The target is an MpsC domain-containing protein of the Na+-translocating membrane potential-generating system from Clostridium, possibly a single domain of it.

Target sequence: MKKYNERIIRIASELMGFSYKLNSNKFDITVESIEDKTVIDFKVYNATITEKKLKEIEDLLSSPRLHEIEEYYWNLSGNDIINTELDLVGMMVDESIVNYDKENHILYIKLIRLF

Starting nanobody: AVQLQASGGGFVQPGGSLRLSCAASGFTVSDYAMGWFRQAPGKEREFVSAISRLEGYPYYADSVKGRFTISRDNSKNTVYLQMNSLRAEDTATYYCARSTRKVFSINSWDDENVVWGQGTQVTVSS

The site combines a target strand (D94 to V98), neighboring strand residues (K37, K110, I112, L114), a helix face (E51 to S62) and nearby loops. The binder meets it with CDR2 and CDR3. Numbering is sequential along each chain, not an antibody scheme. All structures and binding effects here are predicted rather than measured. Each mutant is built on the baseline, the best design so far, and every substitution is in the binder.

## Mutant 1

E55->W + K102->Y replaces a salt bridge to target K37 and a lysine that hydrogen-bonds to the target backbone at S63, G90 and V93. Note on this pair: it weakens predicted affinity. No reliable pose emerges. Either aromatic may fit poorly in place of a charged contact.

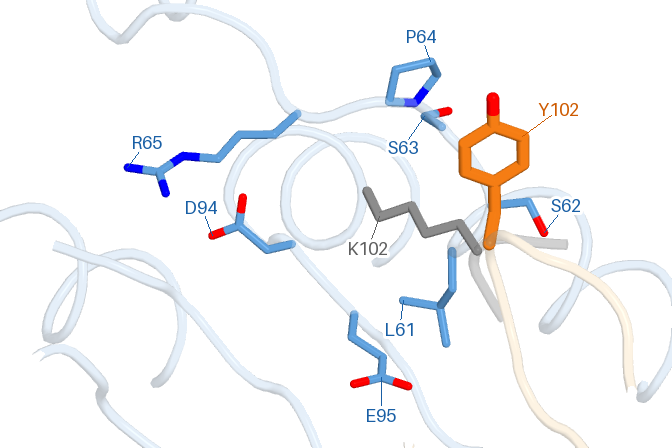
K102->Y near target S62, S63 and D94, with the old side chain gray, the new one orange and target residues blue. Each close-up shows one of several predicted models, with close polar atoms joined by dashes; the text follows the consensus of the predictions, so the two can differ.

## Mutant 2

S99->N + R101->S alters CDR3. Binder S99 has no stable contact, while R101 bonds to target D59 and S62 but lies near target K55. Versus the baseline, this mutant is predicted to bind better, and both substitutions carry forward. Neither new residue holds a contact, but binder K102 gains a backbone hydrogen bond with target S96. Relieving repulsion from K55 may help, though neither change is isolated.

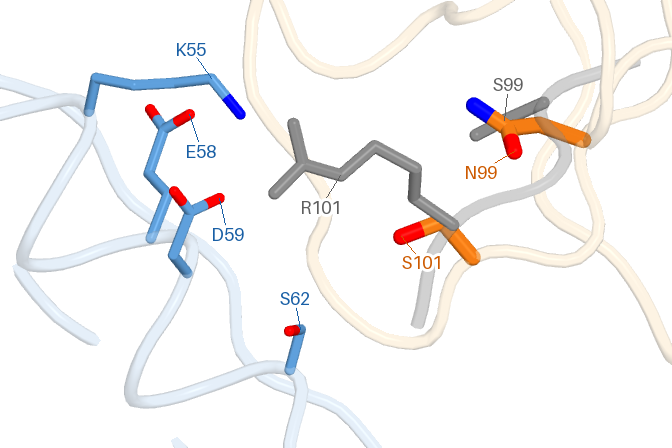
R101->S and S99->N with target K55, D59 and S62.

## Mutant 3

T100->D + S101->R + V103->S + D110->P changes one contacting residue, V103, which rests against target E58, L61 and S62. With these substitutions, the complex is expected to form about as readily, so the baseline stays. R101 recovers its earlier contacts, and S103 hydrogen-bonds to target E58's backbone. Gains and losses may cancel.

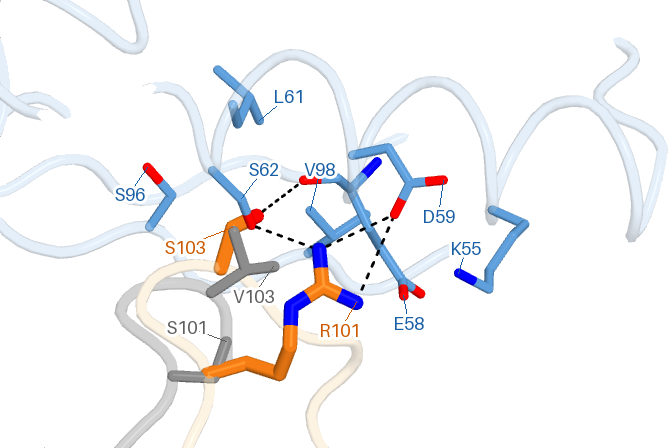
V103->S and S101->R with target K55, E58, D59 and S62.

## Mutant 4

L54->F + K102->L replaces the leucine nestled against target D94, E95, I112 and L114, and the backbone-binding lysine. When it comes to this pair, modelled binding gets much worse. The pose is uncertain. Leucine cannot make lysine's side-chain hydrogen bonds, a plausible cause, though F54 may also crowd its site.

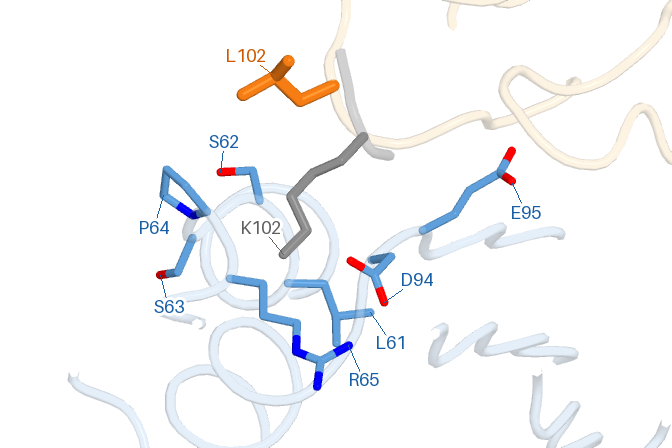
K102->L beside target S62, S63 and D94.

## Mutant 5

V103->S + F104->L changes the valine on the target helix and the phenylalanine on target I97. The short version: likely worse binding. S103 hydrogen-bonds to target E58 and S96 but leaves L61, while L104 keeps the backbone pairing with target S96 and V98. Less nonpolar burial may be the cost.

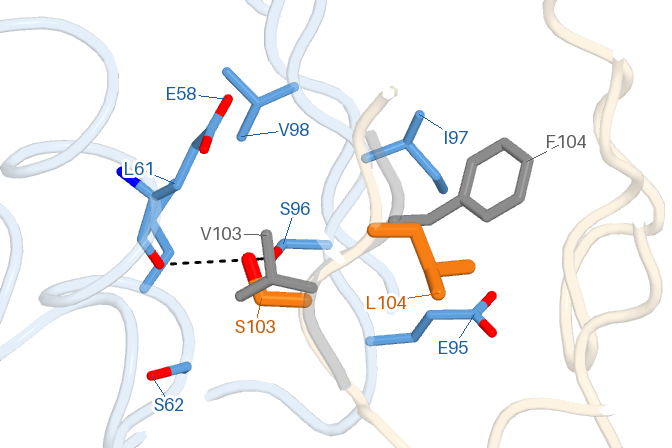
V103->S and F104->L with target E58, L61, S96 and I97.

## Mutant 6

In V29->F + E55->D + S101->R + I106->W, only E55 starts with stable contacts, at target K37 and I112. Note on this set: predicted affinity drops. D55 pairs with target K110 instead of K37, R101 regains target D59, and W106 grazes target V98. Binder K102 loses its backbone bond to target S96, which may contribute.

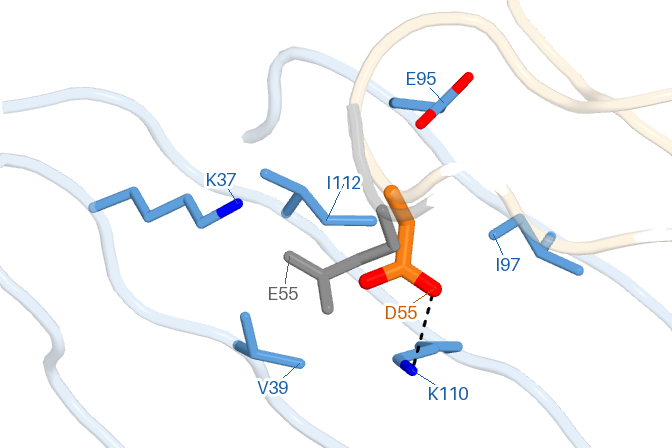
E55->D among target K37, K110 and I112.

## Mutant 7

E55->D + N113->Y shortens the partner of target K37 and replaces a noncontacting asparagine. Versus the baseline, computed binding is far worse. Yet D55 bridges to target K37 and K110, and Y113 makes no lasting contact. The contacts do not explain the loss.

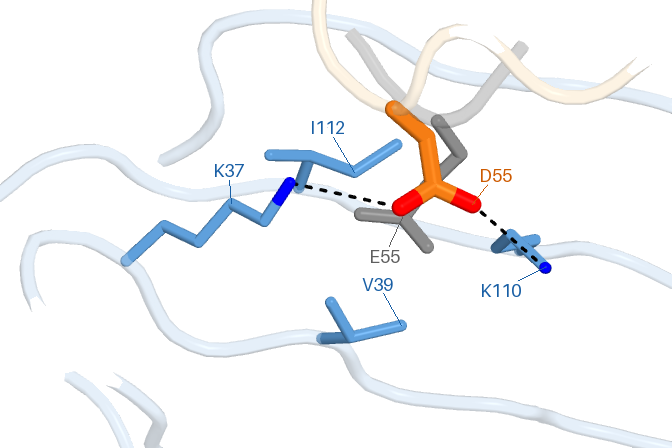
E55->D with target K37, V39, K110 and I112.

## Mutant 8

L54->I + F104->K alters the leucine on target I112 and L114 and the ring on target I97. With these changes, the complex is expected to form far less readily. I54 keeps its contacts, but the pose shifts: K104 takes the backbone site at target S63, G90 and V93, and binder K102 loses target S62 and S63. The added lysine seems to pull CDR3 out of register.

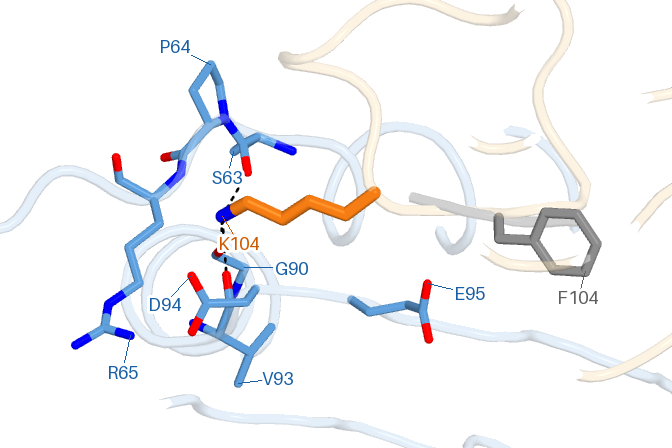
F104->K near target S63, G90 and V93, with the old binder laid onto the new pose.

## Mutant 9

Y59->L + S105->E replaces hydrogen-bond partners of target N99 and E58, respectively. As for predicted binding, it gets much worse. L59 leans on target I97, and E105 sits close to target E58. Repulsion between the acids is a likely contributor, alongside lost CDR2 packing.

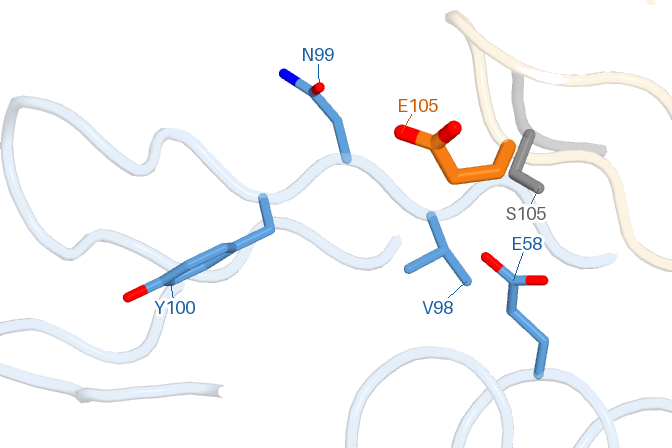
S105->E near target E58 and V98.

## Mutant 10

L54->D + F104->E puts acids where nonpolar side chains cover target I112, L114 and I97. The short version: likely much worse binding. D54 only brushes target L114, and E104 lies beside target E95. Lost packing and charge repulsion probably combine.

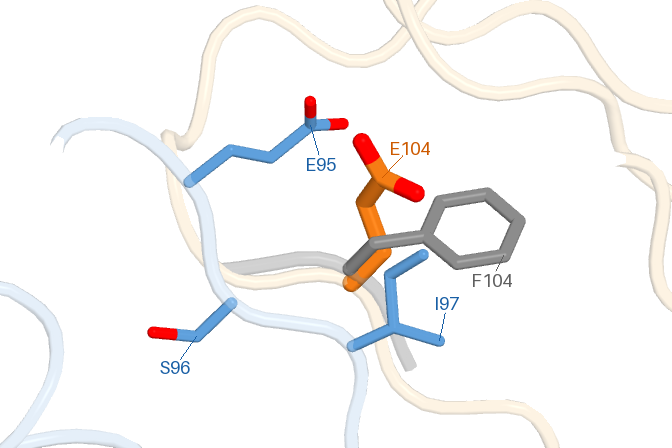
F104->E beside target E95, S96 and I97.

## Mutant 11

S52->K + K102->W enlarges the serine on target I97 and the lysine bonded to target S63, G90 and V93. Note on this pair: it sharply weakens predicted affinity. No dependable pose is found. Lost hydrogen bonds or crowding at either position could be responsible.

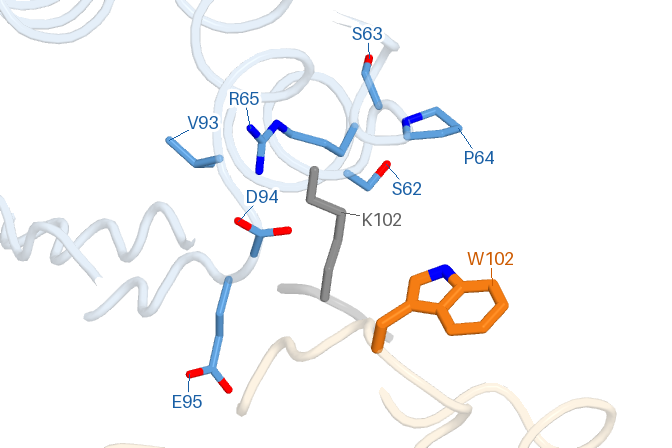
K102->W near target S63 and V93, with the mutant laid onto the earlier design's pose.

## Mutant 12

S101->R + D110->P changes residues with no stable target contact. Versus the baseline, it is predicted to bind worse. R101 bonds to target E58, D59 and S62 while packing rearranges elsewhere, so the contacts give no clear cause. Mutant 3 includes both substitutions and comes out level, suggesting that its other changes compensate.

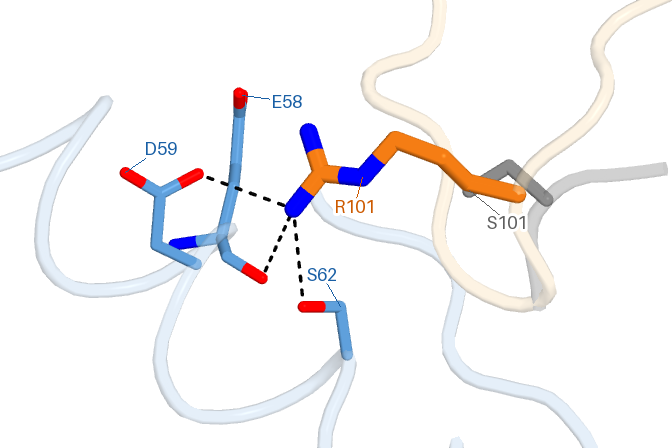
S101->R with target E58, D59 and S62.

## Mutant 13

S52->F + L54->K + Y57->I + S105->H changes CDR2 contacts around target I97, K110 and I112, plus the hydrogen bond to target E58. If the binder takes all four, the modelled complex forms far less readily. It has no trustworthy pose. Bulk at 52 and charge at 54 are plausible but unseparated causes.

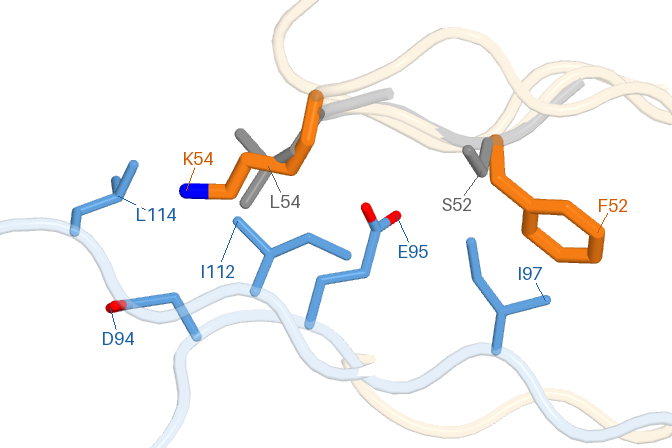
L54->K and S52->F near target I97, I112 and L114, with the mutant laid onto the earlier design's pose.

## Mutant 14

N107->R + D110->T replaces CDR3 residues without persistent target contacts. When it comes to this pair, predicted binding gets better, and it joins the baseline. R107 forms salt bridges with target E51 and E58 and lies against target L54, while T110 stays unengaged. Matching the acidic helix probably helps, though removing D110's charge may too.

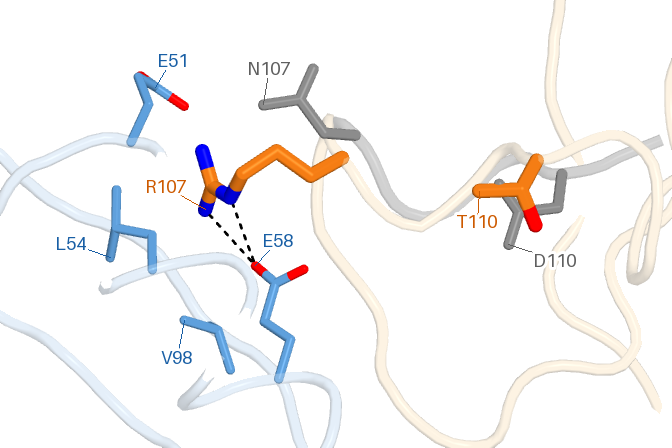
N107->R and D110->T with target E51, L54 and E58.

## Mutant 15

In G56->L + Y57->V + T100->N + D111->P, only Y57 starts in steady contact, on target I97. The short version: likely better binding, and all four carry forward. V57 keeps that contact and the others make none. Binder E55 gains packing on target K110, and K102 on target S63, so subtle loop reshaping may be the reason.

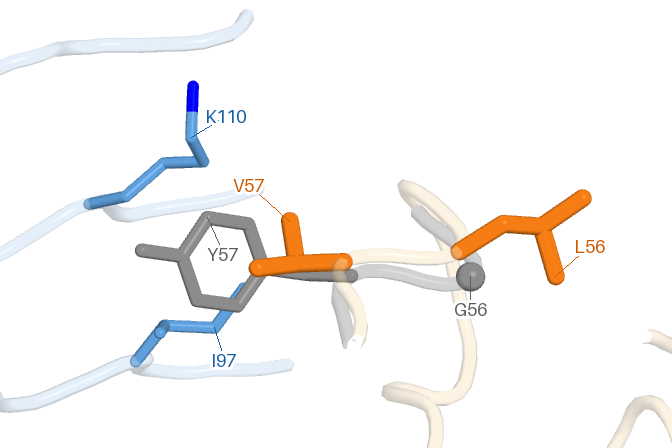
Y57->V and G56->L near target I97 and K110.

## Mutant 16

S52->G + L54->N changes the serine on target I97 and the leucine on target I112 and L114. Note on this pair: predicted affinity falls steeply. N54 makes backbone hydrogen bonds to target K37 and E95 but leaves I112, and binder G52 and V57 no longer reach target I97. Polar contacts apparently cannot replace this packing.

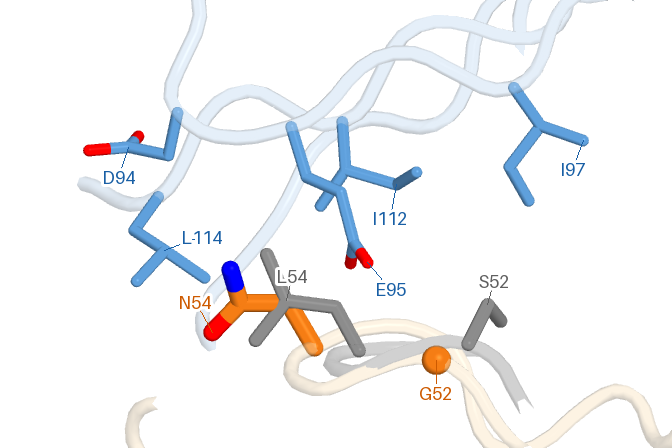
L54->N and S52->G with target E95, I97, I112 and L114.

## Mutant 17

S52->G + R53->W changes the same serine and an arginine whose backbone bonds to target E95. Versus the baseline, it is predicted to bind far worse. With no reliable pose, the cause is unclear, though glycine may loosen CDR2.

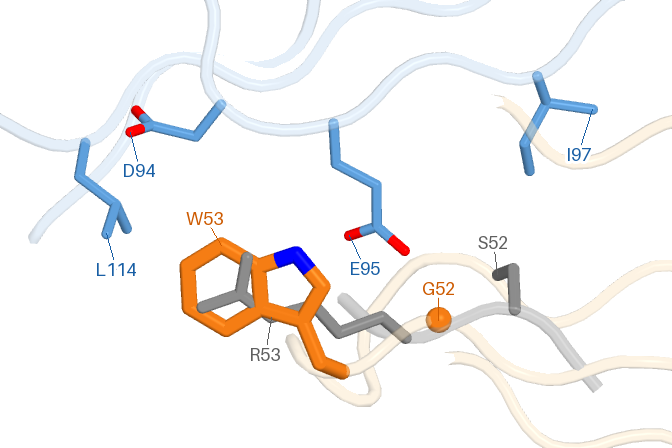
R53->W and S52->G near target D94, E95 and I97.

## The resulting design

The best design is mutant 15, predicted to bind far better than the start, with a confidently modelled interface. It carries G56->L + Y57->V + S99->N + T100->N + R101->S + N107->R + D110->T + D111->P.

Final sequence: AVQLQASGGGFVQPGGSLRLSCAASGFTVSDYAMGWFRQAPGKEREFVSAISRLELVPYYADSVKGRFTISRDNSKNTVYLQMNSLRAEDTATYYCARNNSKVFSIRSWTPENVVWGQGTQVTVSS

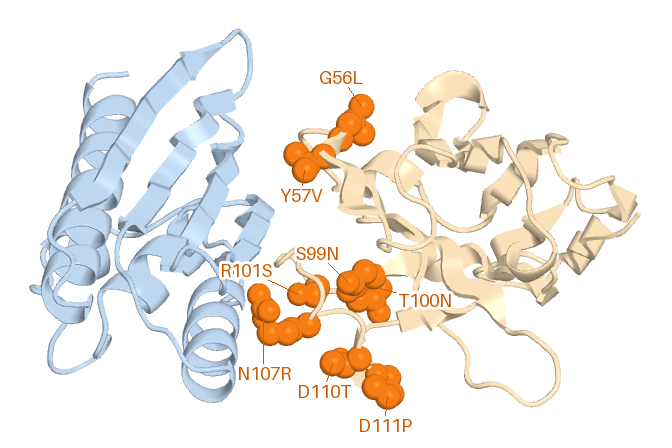
The final complex, with the target pale blue, the binder pale orange and side chains that differ from the start as orange spheres.

The predictions favor a CDR3 that pairs its backbone with target S96 and V98. On the binder, they favor lysine at 102 to bond with the target backbone, nonpolar V103 and F104, a small hydrogen-bonding S105, and arginine at 107 facing the acidic helix. In CDR2, they favor serine at 52, leucine at 54 against target I112 and L114, and glutamate at 55 for target K37. Valine suffices at 57.

They disfavor designs that replace binder K102, add a competing lysine at 104, make position 54 polar, or place acids beside target E58 or E95. Restoring binder R101 never yields a predicted gain, despite its salt bridge. Because every mutant combines substitutions, these single-position preferences remain inferences.